The target is the ribosomal processing cysteine protease Prp, a bacterial enzyme that trims a protein of the large ribosomal subunit. The site is a patch of strands and adjoining loops, where hydrophobic side chains lie among charged and polar ones. The binder is a nanobody. All structures and binding effects described here are computed, and none has been measured.

Target sequence: MITAKFKKKNNQIYWYQVNGHAGFANIGNDIVCAGVSALYITVTNALLSFGKTFERDEGYFILDPTDKELASLKILYDGIVSIAEQYPEHVKVEE

Starting nanobody: QVQLVESGGGLVQPGRSLRLSCAASGYSDSILAMAWYRQAPGKQRELVASIFSSGSTNYADSVKGRFTISRDNGKNTVYLQMNSLKPEDTAVYYCNVNPGAYWGQGTQVTVSS

Residues are numbered sequentially along each chain, without an antibody numbering scheme. On the target, the site includes K9, Y14, F54, R56 and F61 in strands, and N10, K52, L63 and D64 in loops.

In the starting binder's CDR1, D29 forms a salt bridge with target K9, while L32 and A33 rest against target F61. CDR2 covers target F54, R56 and F61, and CDR3 meets target K9, N10, Y14, F61, L63 and D64. Framework residues Y37, L47 and W103 also make contact. Each variant is built on, and compared with, the best design so far, called the incumbent.

## Variant 1: Y27F

Y27F is expected to weaken binding. Binder Y27, in CDR1, only grazes target K9, and phenylalanine keeps its ring while dropping the hydroxyl. The variant cannot be placed reliably on the target, and so faint an original contact does not explain the loss. The starting design remains the incumbent.

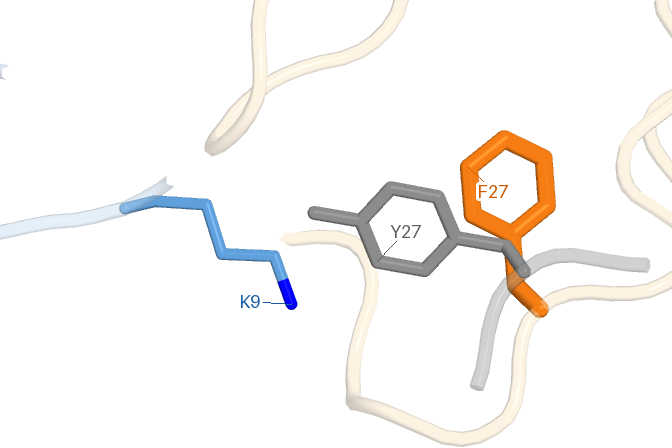
Y27F beside target K9, with the old side chain in gray, the new one in orange and the target residue in blue. These views use one predicted model apiece and draw its polar contacts as dashes; the text follows the consensus of the predictions, so the two can differ.

## Variant 2: Y27W

In the modelling, Y27W appears to compromise binding. A larger double ring replaces the tyrosine that brushes target K9, and again no dependable pose emerges. With both a smaller and a larger aromatic falling short, aromatic character alone seems insufficient here. Y27 stays.

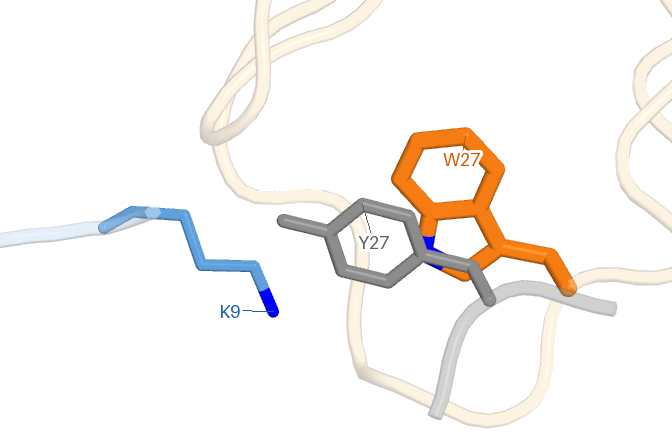
The Y27W change, shown with target K9.

## Variant 3: F52W

Carrying F52W, the nanobody is predicted to bind more weakly than the incumbent. Binder F52, in CDR2, nestles against target F54, R56 and F61, where a flat ring suits two aromatic neighbours and an arginine. Tryptophan may be too bulky for that space, though the variant's placement is too uncertain to confirm this. F52 is kept.

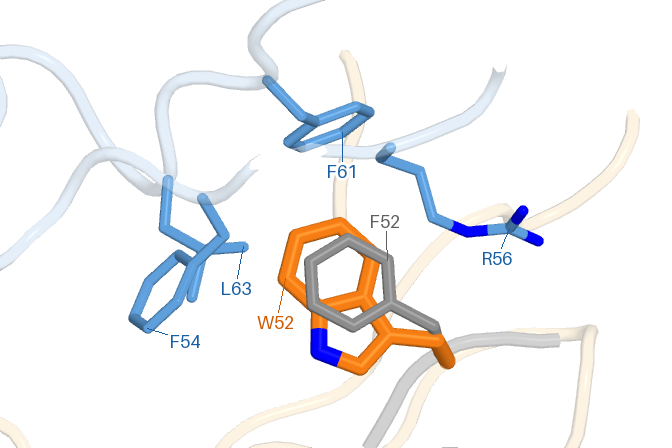
F52W among target F54, R56, F61 and L63.

## Variant 4: S54D

Versus the incumbent, the S54D variant is predicted to be much the stronger binder. Serine at this CDR2 position hardly reaches target R56, whereas aspartate forms a salt bridge with it. Nearby, binder S56 gains a hydrogen bond to the same arginine. Pairing a negative carboxylate with the positive guanidinium group is the likely source of the gain. S54D is carried forward in the new incumbent.

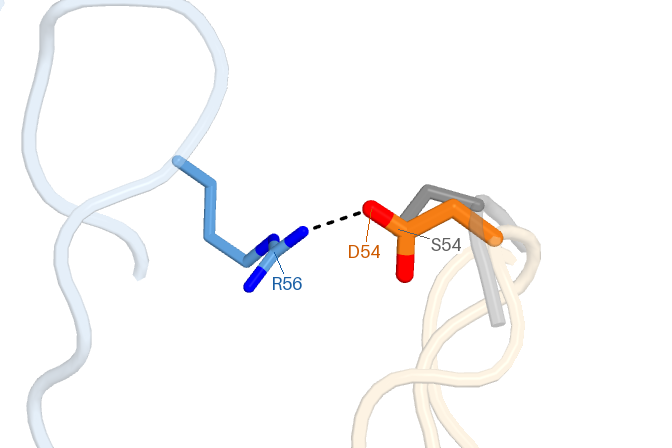
The S54D change next to target R56.

## Variant 5: Y102F

Y102F is expected to reduce affinity. Binder Y102, in CDR3, makes a hydrogen bond to target N10, but phenylalanine has no hydroxyl and only skims that residue. The backbone of binder G100 loses its hydrogen bond to target N10 as well. The hydroxyl may therefore help hold this stretch of CDR3 against the target loop, and Y102 is retained.

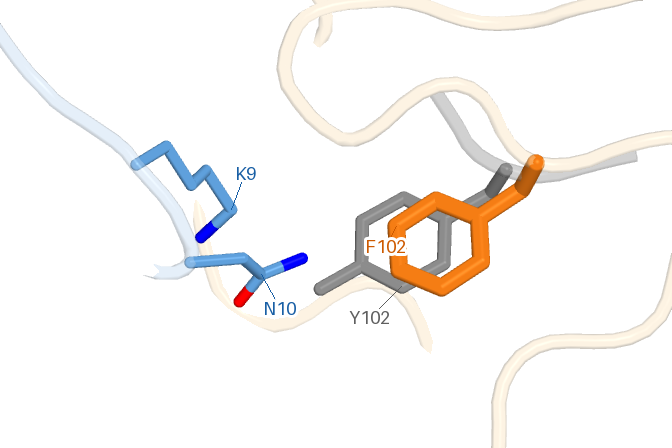
Y102F with target K9 and N10.

## Variant 6: P99L

By the computation, P99L appears to compromise binding severely. Binder P99, in CDR3, lies against target K9 and Y14; with leucine, the complex has no trustworthy arrangement. Proline offers a compact nonpolar surface and also restricts the backbone, so leucine may spoil the fit, the loop's shape or both. The incumbent stands.

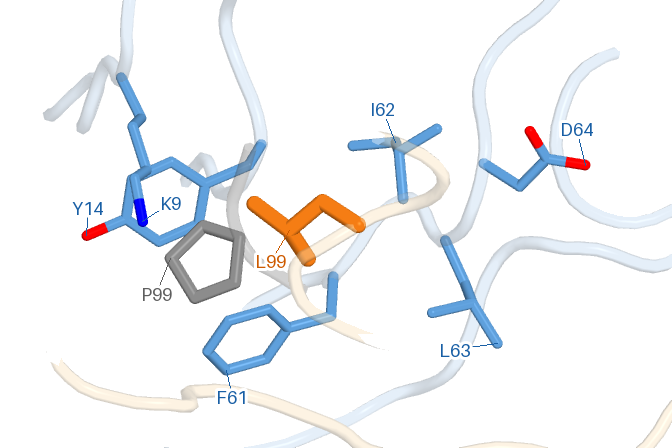
P99L amid target K9, Y14, F61, I62, L63 and D64.

## Variant 7: S56G

With S56G, the nanobody is predicted to be a stronger binder than the incumbent. Binder S56, in CDR2, gives up its hydrogen bond to target R56, and the glycine makes no lasting contact. Elsewhere, binder L47 gains packing against target F54.

The local contacts do not explain the improvement. Glycine allows backbone angles that other residues disfavor, which might let CDR2 settle more comfortably. The incumbent now carries S54D and S56G.

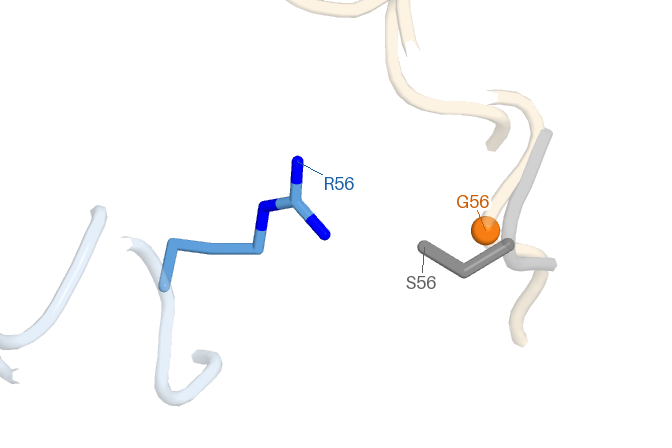
The binder's S56G change beside target R56.

## Variant 8: D29K

Against the incumbent, the D29K variant is modelled as the weaker binder. Binder D29, in CDR1, forms a salt bridge with target K9. Lysine breaks that pair and puts two positive charges close together, so attraction presumably turns into repulsion. D29 stays.

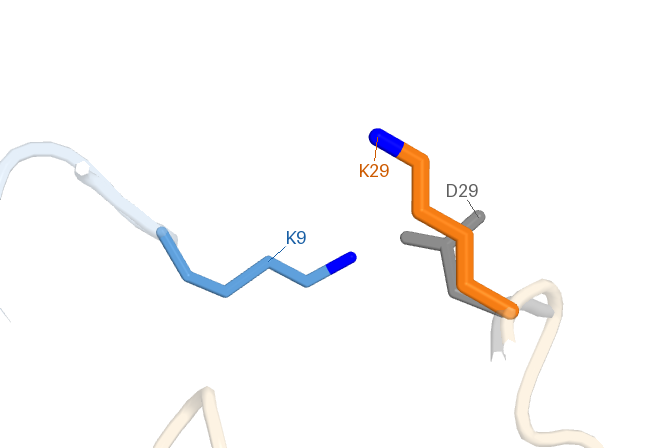
The D29K change, shown with target K9.

## Variant 9: P99M

P99M is expected to weaken binding greatly. Methionine is hydrophobic and more pliable than leucine, yet putting it in place of the proline that meets target K9 and Y14 also leaves the pose unresolved. The two results suggest that this position depends on proline's compact, rigid ring more than on hydrophobicity alone. P99 is kept.

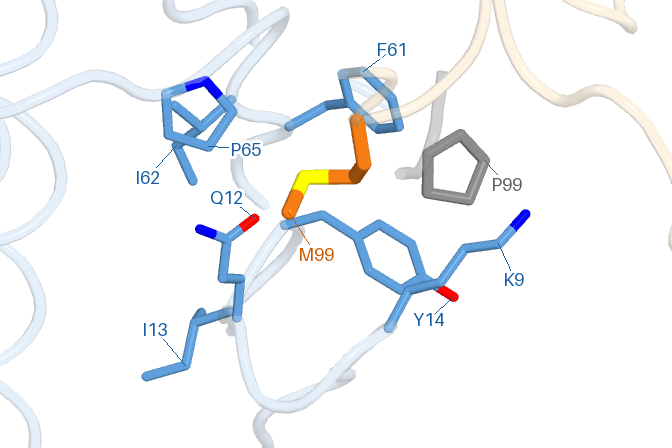
P99M with target K9, Q12, I13, Y14, F61, I62 and P65.

## Variant 10: F52L

In the prediction, F52L appears to impair binding. Leucine still touches target F54 and F61 but loses the phenylalanine's contact with target R56. The surroundings shift too: binder Y37 leaves target K52 for packing and a hydrogen bond with target D64, and binder S53 gains a hydrogen bond to target R56. Binder L47 and N98 lose their packing against target F54 and F61, respectively. The new contacts apparently do not repay the lost ones, and F52 remains.

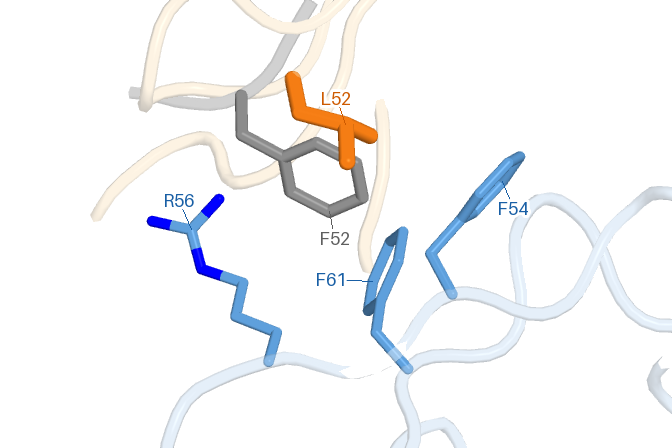
F52L against target F54, R56 and F61.

## Variant 11: N96K

Carrying N96K, the nanobody is computed to be a far weaker binder than the incumbent. Binder N96, in CDR3, has only glancing contact with target D64. Lysine lies against that aspartate and forms a salt bridge, while binder Y37 gains packing and a hydrogen bond there.

However, binder A101 and W103 lose their packing against target D64, binder Y102 loses its hydrogen bond to target N10, and binder D54 comes close to the like-charged target D57. Accommodating the long side chain seems to cost more than the salt bridge returns. The change is dropped.

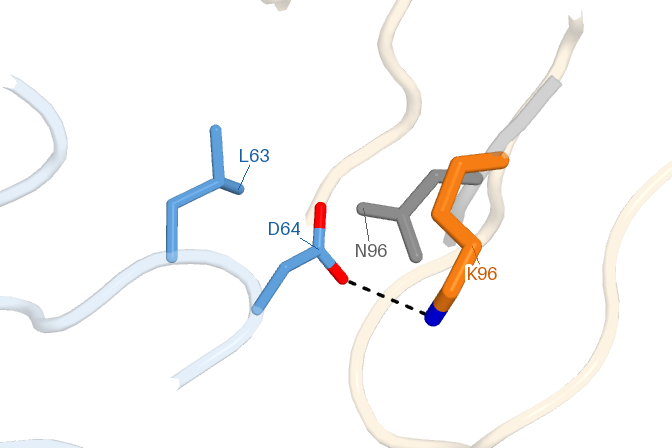
N96K beside target L63 and D64.

## Variant 12: N96Q

Versus the incumbent, the N96Q variant is predicted to bind less tightly. Glutamine extends the amide by one carbon, turning a marginal touch on target D64 into packing, but it adds no hydrogen bond. Binder L47 also loses its contact with target F54. As with lysine, extra length may disturb how the binder sits. The incumbent is unchanged.

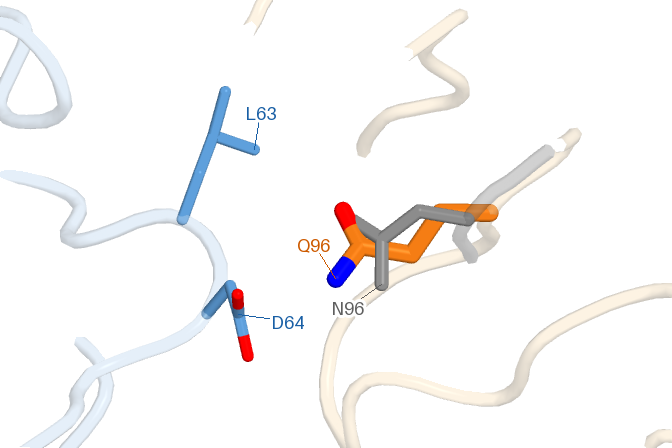
The N96Q change with target L63 and D64.

## Variant 13: D54S

D54S is expected to weaken binding sharply. Restoring serine reduces the salt bridge with target R56 to a faint touch. Binder A35 gains packing against target L63, while binder Y37 and L47 lose theirs against target K52 and F54, respectively. This reversal supports the value of the charge pair, now with glycine at binder position 56. D54 is retained.

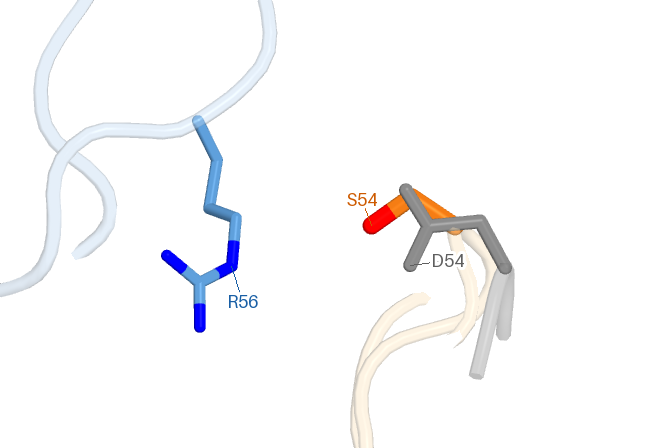
The D54S change next to target R56.

## Variant 14: F52I

As modelled, F52I appears to compromise binding heavily. Isoleucine keeps contact with target F54 and R56 but no longer meets target F61. Binder N98 gains packing against target D64, and binder L47 loses it against target F54. A side chain that branches close to the backbone is probably a poor substitute for a flat ring spanning this patch. F52 stays.

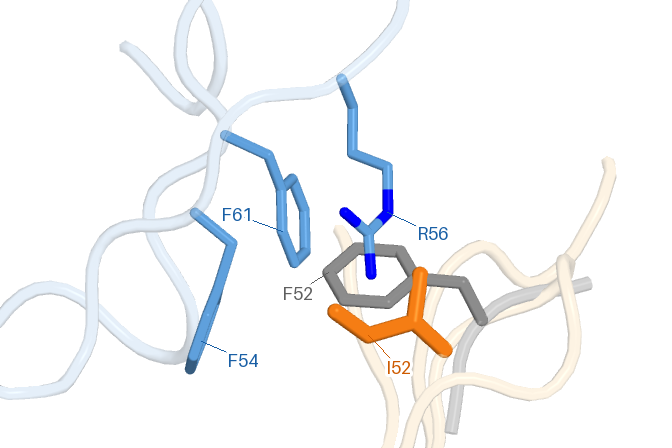
F52I among target F54, R56 and F61.

## Variant 15: N96S

With N96S, the nanobody is predicted to bind more strongly than the incumbent. Where asparagine scarcely meets target D64, serine forms a hydrogen bond to it. Binder Y37 and N98 also gain hydrogen bonds to that aspartate, and Y37 adds packing against it.

The Y37 contacts alone are unlikely to explain the gain, since they also appear with F52L and N96K. More plausibly, a short donor engages the carboxylate without the crowding that lysine or glutamine may cause. N96S joins S54D and S56G in the incumbent.

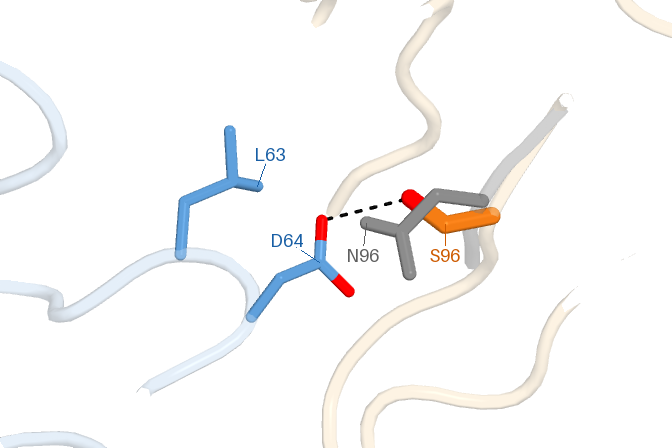
N96S beside target L63 and D64.

## Variant 16: Y27F

Compared with the updated incumbent, the Y27F variant is predicted to be much the weaker binder. Binder Y27 still only brushes target K9, and removing its hydroxyl again leaves no reliable pose. The contacts offer no explanation, though the tyrosine might support the shape of CDR1. The change is not adopted.

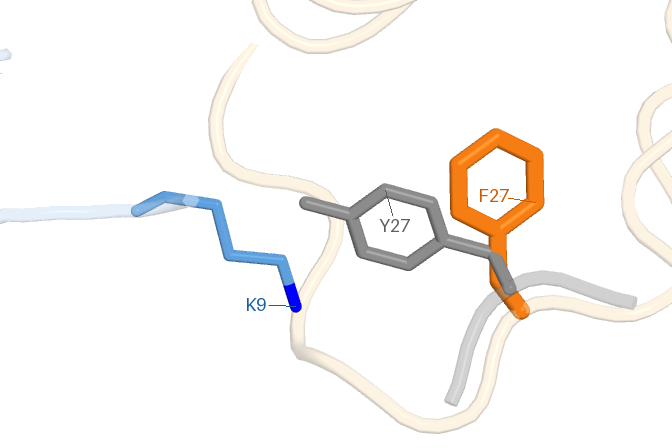
Y27F near target K9, with the variant laid onto the earlier design's pose.

## What this target wants from a binder

The best design overall carries S54D, S56G and N96S. It is predicted to bind far better than the starting nanobody, and its interface is modelled with confidence.

Final nanobody: QVQLVESGGGLVQPGRSLRLSCAASGYSDSILAMAWYRQAPGKQRELVASIFSDGGTNYADSVKGRFTISRDNGKNTVYLQMNSLKPEDTAVYYCSVNPGAYWGQGTQVTVSS

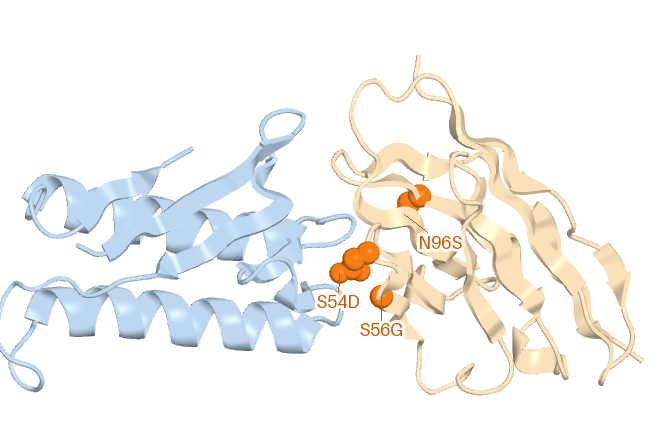
The whole final complex, with the target in pale blue, the binder in pale orange and the side chains that differ from the start as orange spheres.

The predictions favor close packing over the target's hydrophobic patch. Phenylalanine at binder position 52 spans target F54, R56 and F61, and fares better than tryptophan, leucine or isoleucine. Proline at binder position 99 suits target K9 and Y14. Binder L32, A33, A35, L47, N58 and N98 add further packing, though no variant tests them.

Around that patch, the predictions favor matched charges and hydrogen bonds: aspartates at binder positions 54 and 29 for target R56 and K9, tyrosine at binder position 102 for target N10, and a small serine at binder position 96 for target D64, which binder Y37, N98, A101 and W103 also contact. They also favor binder G56 and Y27, although these make little or no contact.

The changes to avoid, on this computed evidence, are a positive charge facing target K9, loss of the acid facing target R56, longer side chains at binder position 96, larger aliphatic residues in place of binder P99, and removal of the hydroxyl from binder Y27 or Y102. A new contact, even a salt bridge, is best judged together with what it displaces elsewhere in the interface.